# Substitutions in a nanobody directed at a family I36 peptidase inhibitor

The target was a protein of peptidase inhibitor family I36, from Actinomycetes.

Target sequence: MRLRTTAAAALGALALIVSLPGSASAADGDFVYTYTTSHGYRQTVALLDPPSRECVTLPGLADPDTSDPADTPSNNTGSTATVFTGPDCDGAHYTLRPNGGHASSRLKLRSVVFS

Starting nanobody, numbered sequentially along the chain: EVQLVESGGGLVQPGGSLRLSCAASGFTFDVLAYGWFRQAPGQEREFVAAIFVRRGKTDYSDSAEGRFTISRDNAKNTVYLQMNSLKPEDTGVYFCARRAIRSILGGYDVWGQGTQVTVSS

Computed backbone of the complex, before any changes:
């Protein structure tokens, strides 16, 4: 999340205060999903302590011409996971509760953000 | 209903070459990729090569990389596997398979009957 603060003084300088999220900010726990590799095999992946408030496009799953979306997500992090049908947190979305929110293979995803 | 028929298998000496063909018929407009797989007796079927139809991107197993080339003739609905520098380890039944766009089941869901490749001195 980007915080933007603009202050204007009648006689003086514009002050810009920018708060940046910490680079070590992460959702504690793992986020699990399943996908079909380029070779056609089913593979289960865990994202360990994924970054918070940053869109994560699932590795290798951005291009619909060379991949299927992942499915069967399980959010075992302490943060809310919002999953998206497209890469770069684009498209339709669905929210998974912290500490065990999950869905079946019918829920398709290519990206996720934790908040 | 896509149907896949493989041909071109046979007996070849080590170091030799073969070209396999996979003729696809039926509804071929919904195809994401075609693949070649092989299976030796007593072993699980293993991936060899894939070609993604829309961009022509190819992918190979480690054992096939540099020796095999997958290609496609869109006008004939035919997929090829050119196999060079063949080794005895390449012996097996080679299957062509189809992977549909947006398949809910995922993976390769239509398979041919297979063609035998034997690499022997």
């Amino acid at each position: 999340m980007r915080l933007r603060t603009t202050a204007a003084a009648a006689l003086g300088a514009l002050a810009l205060i920018v708060s940046l999220p910490g680079s070590a900010s992460a959702a504690d726990g793992d986020f699990v999903y399943t996908y079909t590799t380029s070779h056609g095999y089913r593979q289960t992946v865990a994202l360990l302590d994924p970054p918070s408030r940053e869109c994560v496009t699932l590795p290798g799953l951005a291009d619909p011409d060379t991949s299927d979306p992942a499915d069967t997500p399980s959010n075992n992090t302490g943060s809310t996971a919002t999953v998206f049908t497209g890469p770069d947190c684009d498209g339709a979305h669905y929210t998974l509760r912290p500490n065990g929110g999950h869905a079946s293979s019918r829920l398709k995803l290519r990206s996720v953000v934790f908040s | 209903e896509v149907q896949l028929v493989e041909s071109g298998g046979g007996l070849v000496q080590p170091g030799g070459s073969l070209r396999l063909s996979c003729a696809a018929s039926g509804f071929t407009f919904d195809v994401l990729a075609y693949g070649w797989f092989r299976q030796a007796p007593g072993q699980e079927r293993e991936f060899v090569a894939a070609i993604f139809v829309r961009r022509g991107k190819t992918d190979y197993s480690d054992s096939a990389e540099g020796r095999f080339t997958i290609s496609r003739d869109n006008a004939k609905n035919t997929v090829y596997l050119q196999m060079n520098s063949l080794k005895p380890e390449d012996t097996g039944v080679y299957f062509c398979a189809r992977r549909a766009i947006r398949s809910i089941l995922g993976g390769y869901d239509v398979w041919g009957q297979g063609t035998q490749v034997t690499v022997s001195s």

All structures and outcomes described here were computed, and none was measured in an experiment.

## 1. Phe52 to Ser and Arg55 to Tyr

Changing the binder's Phe52 to Ser and Arg55 to Tyr was predicted to impair binding relative to the starting design. In CDR2, Phe52 had rested against target Ser38 and Thr66, while Arg55 had formed salt bridges with target Asp63 and Asp65. The variant could not be placed reliably and was set aside; lost packing, lost charge or both may have been responsible.

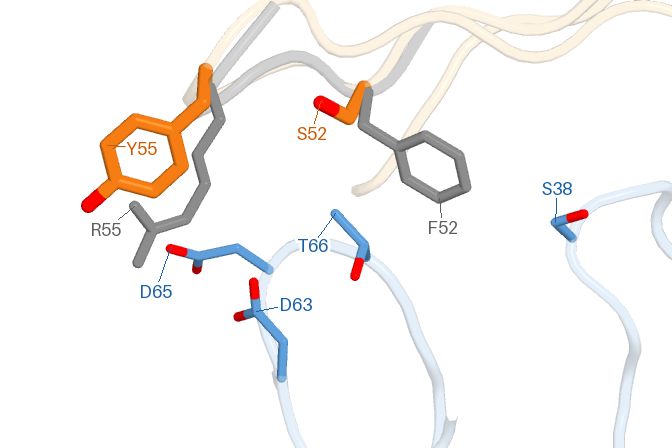
Phe52 to Ser and Arg55 to Tyr are overlaid on the earlier pose, with old side chains gray, new ones orange, and target Ser38, Asp63, Asp65 and Thr66 blue. These views use one predicted model apiece and draw its polar contacts as dashes; some don't hold up in repeat predictions, and the text doesn't count them.

## 2. Arg54 to Leu

The Arg54 to Leu variant was predicted to bind worse than the starting design. This CDR2 arginine had lain against target Asp65 and paired with its charge. No dependable pose emerged with leucine, plausibly because a hydrocarbon side chain cannot form that salt bridge.

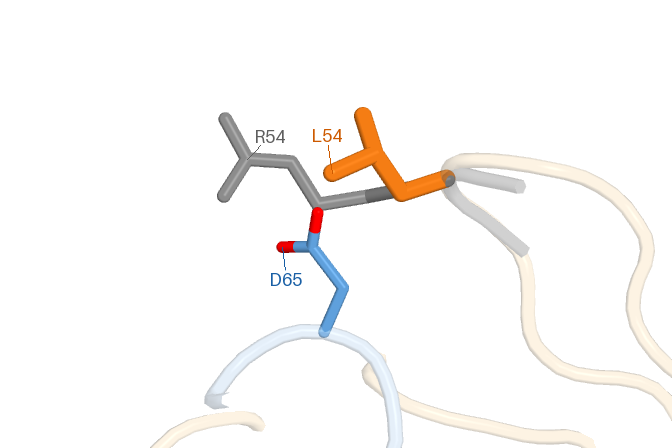
Arg54 to Leu is overlaid on the earlier pose beside target Asp65.

## 3. Gly107 to Pro

Gly107 to Pro, in CDR3, was expected to reduce affinity. Glycine had only grazed target Thr36 and Gly40, and the variant's placement was uncertain. Such light contacts explain little, although proline may have restricted a backbone conformation that the loop needed.

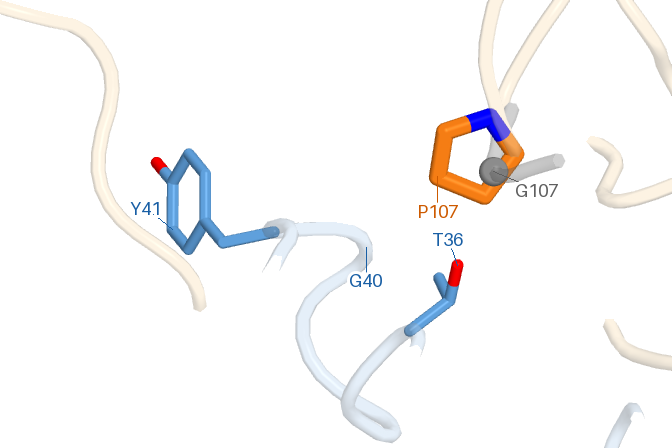
Gly107 to Pro is shown with target Thr36, Gly40 and Tyr41.

## 4. Arg55 to Gly and Arg99 to Ala

Together, Arg55 to Gly and Arg99 to Ala were predicted to diminish binding, so the starting design was retained. Arg99 in CDR3 had touched target Thr36, hydrogen-bonded to the backbone of target Thr37 and formed a salt bridge with target Asp68. Removing both arginines took partners away from several aspartates and left no reliable pose, but their separate effects could not be distinguished.

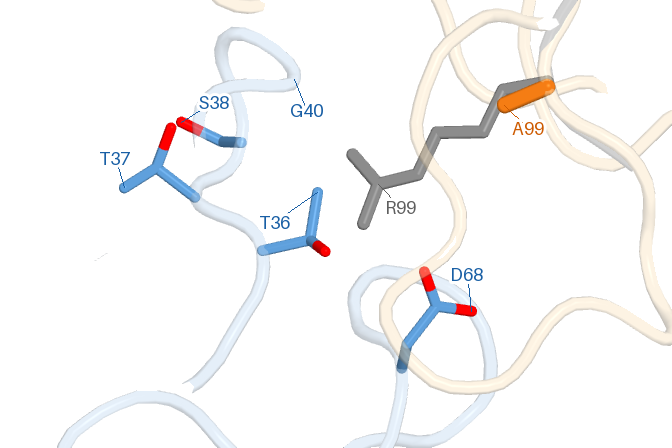
Arg99 to Ala is superposed on the earlier pose near target Thr36, Thr37 and Asp68.

## 5. Arg102 to His and Ser103 to Ala

Arg102 to His with Ser103 to Ala was predicted to improve binding, and this variant became the best design so far. In CDR3, His102 only brushed target Asp68, as arginine had, and neither residue at position 103 made steady contact. The contacts did not explain the gain, and neither substitution could be credited alone.

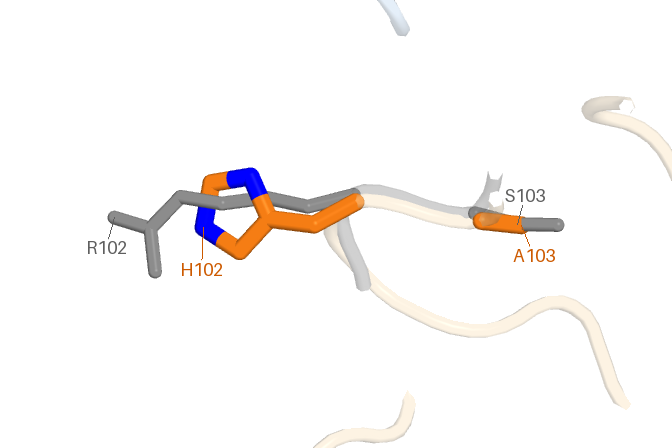
Arg102 to His and Ser103 to Ala are shown with no target residue near enough to draw.

## 6. Ile101 to Trp

With Ile101 changed to Trp, the nanobody was predicted to bind far worse than the best design so far. The CDR3 isoleucine had made no lasting target contact, so no lost interaction accounted for the result. The variant had no trustworthy pose; perhaps the bulky indole was poorly accommodated in this version of the binder.

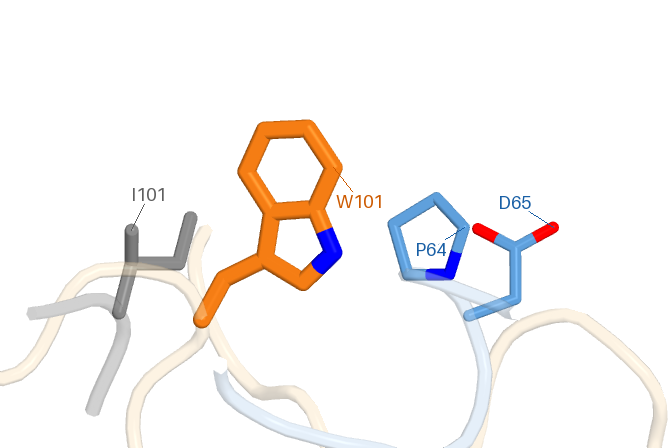
Ile101 to Trp appears alongside target Pro64 and Asp65.

## 7. Gly106 to Pro

Gly106 to Pro was expected to enhance affinity and was carried forward with His102 and Ala103. Where glycine had scarcely reached target Thr36 and Asp68, proline packed against both. Its ring probably supplied useful contact surface and may also have steadied CDR3.

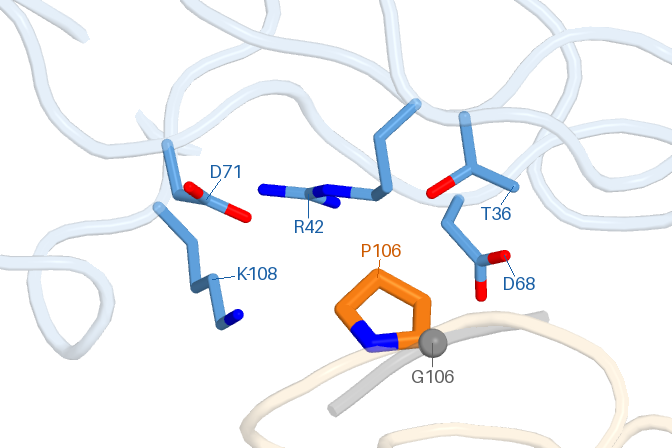
Gly106 to Pro is shown among target Thr36, Arg42, Asp68, Asp71 and Lys108.

## 8. Arg99 to Ala

On its own, Arg99 to Ala was predicted to impair binding severely. Arginine had linked the backbone of target Thr37 to the carboxylate of target Asp68. A methyl group can provide neither the hydrogen bond nor the salt bridge, which probably explains why no convincing complex was obtained.

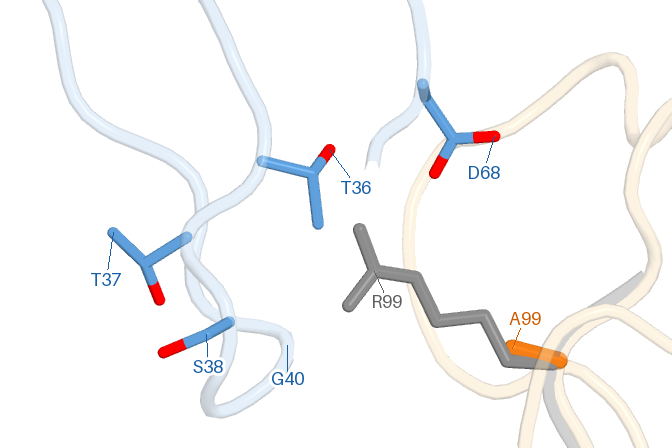
Arg99 to Ala is laid onto the earlier pose beside target Thr36, Thr37 and Asp68.

## 9. Arg55 to Gly and His102 to Arg

Combining Arg55 to Gly with His102 to Arg was expected to reduce affinity sharply. Arg55 had paired with target Asp63 and Asp65 and leaned on target Thr66, whereas His102 had no steady contact in the best design so far. The variant's pose was unresolved. The lost salt bridges seemed the likelier cause, although the reversion at position 102 could have contributed.

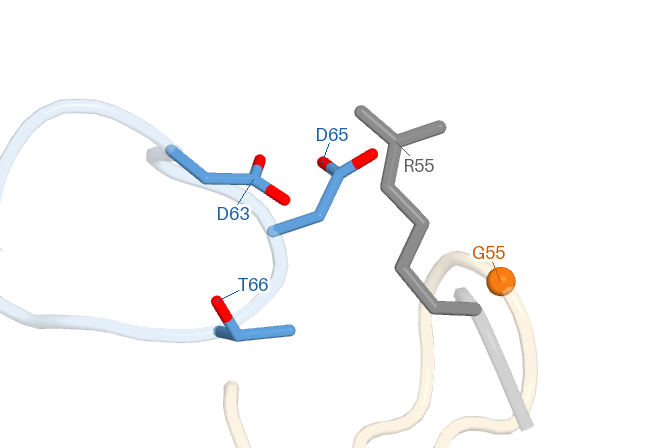
Arg55 to Gly is shown with target Asp63, Asp65 and Thr66.

## 10. Asp59 to Thr and Arg99 to His

The variant carrying Asp59 to Thr and Arg99 to His was predicted to bind much worse. Asp59 in CDR2 had hydrogen-bonded to target Ser38 and His39, and Arg99 had held target Thr37 and Asp68. Threonine lacks the carboxylate, and histidine is shorter than arginine and mostly neutral, so either substitution might account for the absence of a reliable pose.

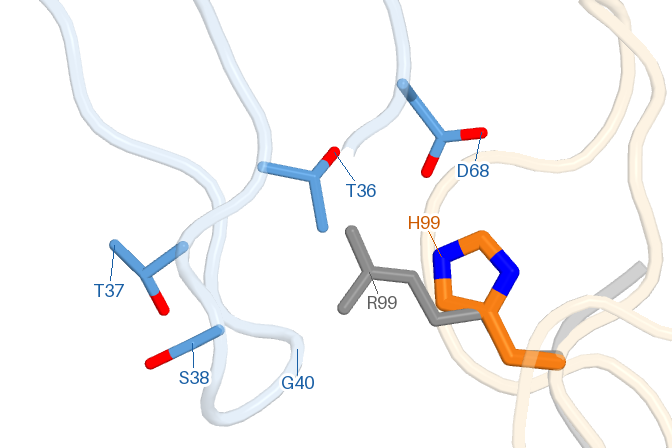
Arg99 to His is overlaid on the earlier pose near target Thr36, Thr37 and Asp68.

## 11. Lys57 to Ser and Ile104 to Arg

Lys57 to Ser together with Ile104 to Arg was predicted to diminish binding. Lysine had lain along target Thr66, which the shorter serine hardly reached. Ile104 had made a backbone hydrogen bond to target Lys108, whereas Arg104 brought its positive charge close to target Arg106. Reduced packing and charge repulsion were both plausible causes.

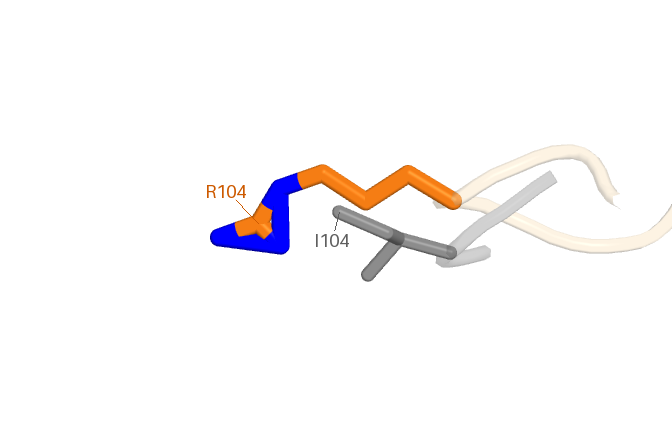
Ile104 to Arg is shown with the old binder laid onto the new pose and no target residue close enough to draw.

## 12. Arg55 to Tyr

Arg55 to Tyr alone was predicted to impair binding greatly. Arginine had combined salt bridges to target Asp63 and Asp65 with packing against target Asp65 and Thr66. Tyrosine gave no dependable pose, suggesting that bulk and a hydroxyl group could not replace positive charge at this acidic loop.

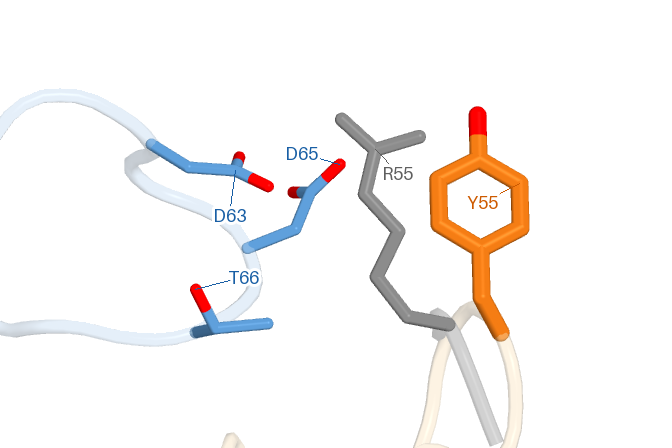
Arg55 to Tyr is superposed on the earlier pose with target Asp63, Asp65 and Thr66.

## 13. Pro106 to Gln and Tyr108 to Leu

Changing Pro106 to Gln and Tyr108 to Leu was expected to reduce affinity substantially. Proline had sat against target Thr36 and Asp68, and tyrosine against target Gly40, where the lack of a side chain can let a flat ring approach the backbone. With both CDR3 rings gone the complex was poorly defined, and either loss may have mattered.

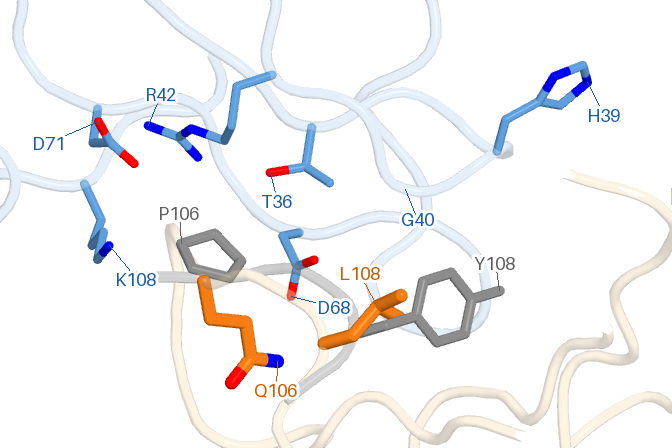
Pro106 to Gln and Tyr108 to Leu are overlaid on the earlier pose near target Thr36, Gly40 and Asp68.

## 14. Pro106 to Ile

The Pro106 to Ile variant was predicted to bind far worse. Proline's fit against target Thr36 and Asp68 gave way to an uncertain placement. Since both flexible glycine and hydrophobic isoleucine fared worse than proline, its compact shape or backbone constraint probably mattered more than hydrophobicity alone.

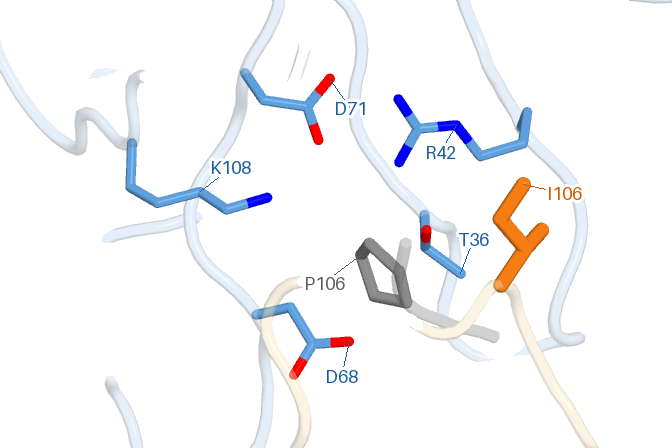
Pro106 to Ile is shown among target Thr36, Arg42, Asp68, Asp71 and Lys108.

## 15. Arg55 to Ser and Asp59 to Leu

Arg55 to Ser with Asp59 to Leu was predicted to diminish binding markedly. Serine could not reproduce the salt bridges to target Asp63 and Asp65, nor leucine the side-chain hydrogen bonds to target Ser38 and His39. No reliable pose remained, and the share due to position 59 was not isolated.

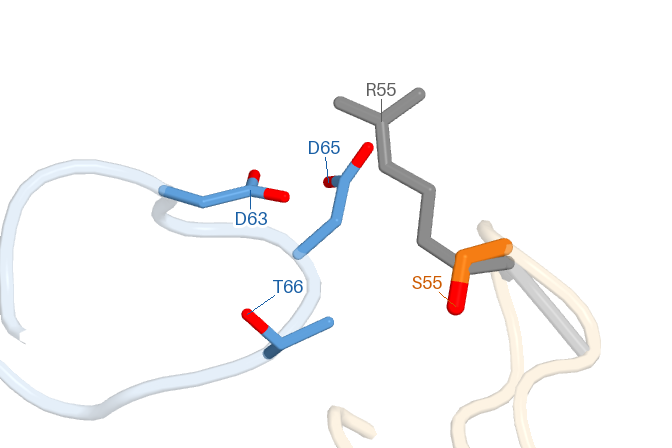
Arg55 to Ser appears beside target Asp63, Asp65 and Thr66.

## 16. Phe52 to Leu and Arg99 to Glu

Pairing Phe52 to Leu with Arg99 to Glu was expected to reduce affinity greatly. Leucine removed the aromatic ring that had met target Ser38 and Thr66, and glutamate reversed the charge that had paired with target Asp68. Repulsion between the carboxylates was a reasonable explanation, but the variant's pose was too uncertain to show it.

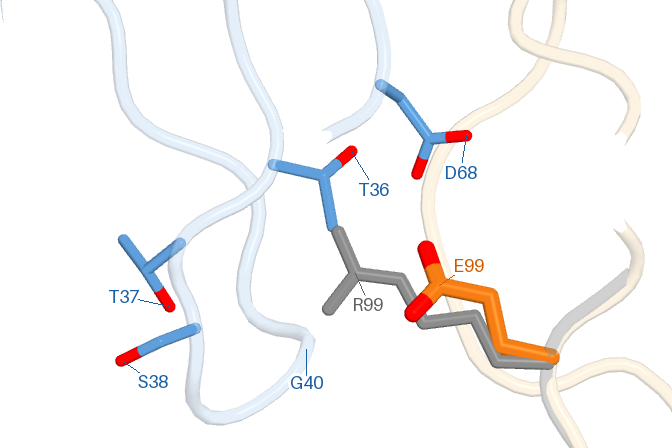
Arg99 to Glu is laid onto the earlier pose near target Thr36, Thr37 and Asp68.

## 17. Tyr34 to Ile and Ile101 to Trp

Tyr34 to Ile combined with Ile101 to Trp was predicted to boost binding, and both were kept. Position 34 in CDR1 made no steady contact before or after, but Trp101 now rested on target Asp65. The binder's His102 also gained packing against target Pro64, a hydrogen bond to that residue's backbone, and a backbone hydrogen bond to target Asp68.

Tryptophan had been strongly unfavorable in variant 6, so its effect apparently depended on its surroundings. The smaller Ile34 may have made room for it, or Pro106, acquired in the meantime, may have reshaped the loop.

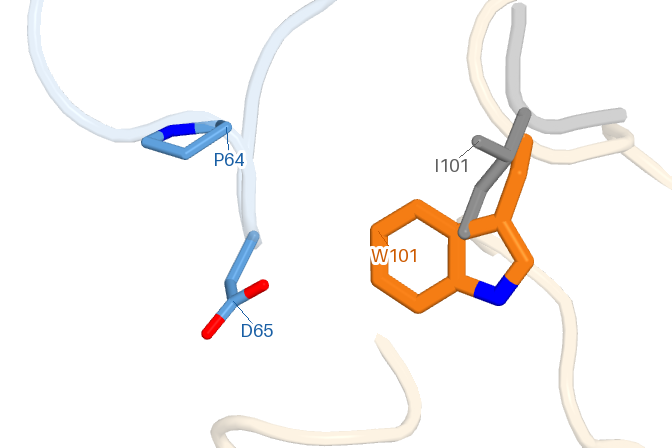
Ile101 to Trp is shown with target Pro64 and Asp65.

## 18. Arg55 to Phe

The Arg55 to Phe variant was predicted to bind far worse than the best design so far. Phenylalanine still touched target Asp65 but lost the salt bridges and the contact with target Thr66. Elsewhere in the binder, Leu32 parted from target Asp65 and His102 from target Pro64, although Ala103 gained a backbone hydrogen bond to target Lys108. Arginine thus appeared to help hold the acidic loop against other parts of the nanobody.

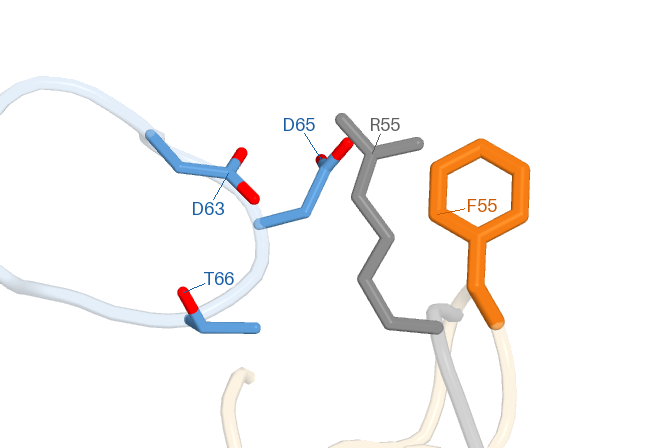
Arg55 to Phe is shown beside target Asp63, Asp65 and Thr66.

## The final design and the target's preferences

Variant 17 was the best overall and was predicted to bind far better than the starting design, with a confidently modelled interface. It carried Tyr34 to Ile, Ile101 to Trp, Arg102 to His, Ser103 to Ala and Gly106 to Pro.

Final sequence: EVQLVESGGGLVQPGGSLRLSCAASGFTFDVLAIGWFRQAPGQEREFVAAIFVRRGKTDYSDSAEGRFTISRDNAKNTVYLQMNSLKPEDTGVYFCARRAWHAILPGYDVWGQGTQVTVSS

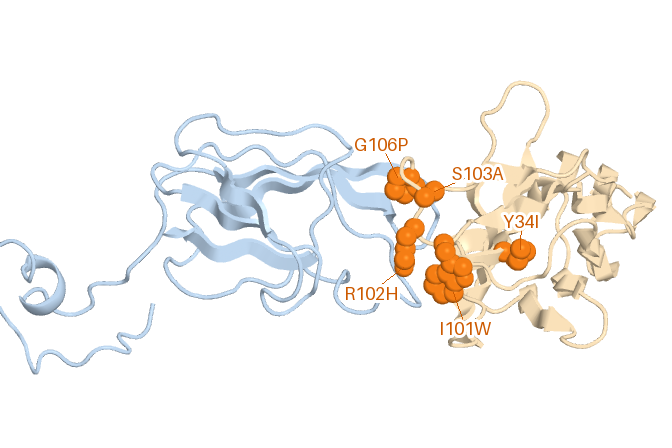
The final complex is shown with the target pale blue, the binder pale orange and the side chains that differ from the start as orange spheres.

The predictions favored arginines facing the target's acidic loop: Arg54 at target Asp65, Arg55 at target Asp63 and Asp65, and Arg99 at target Asp68. Single substitutions supported each of these, as well as proline at binder position 106 against target Thr36 and Asp68. Trp101 and His102 extended the contact with the same loop, but were favored only as parts of pairs, with Ile34 and Ala103 respectively.

The modelled interface also used aromatic packing from the binder's Phe52 and Tyr108, the long side chain of Lys57, and hydrogen bonds from Asp59 and the Ile104 backbone, although none of these was changed alone. Binder Leu32, against target Asp65 and Thr66, and framework Phe47, against target His39 and Tyr41, were never varied.

The predictions argued against replacing those arginines with neutral side chains, even aromatic ones, against exchanging Pro106, and against proline at binder position 107. More tentatively, they discouraged positive charge at binder position 104, near target Arg106, favoring it where it could pair directly with a target aspartate.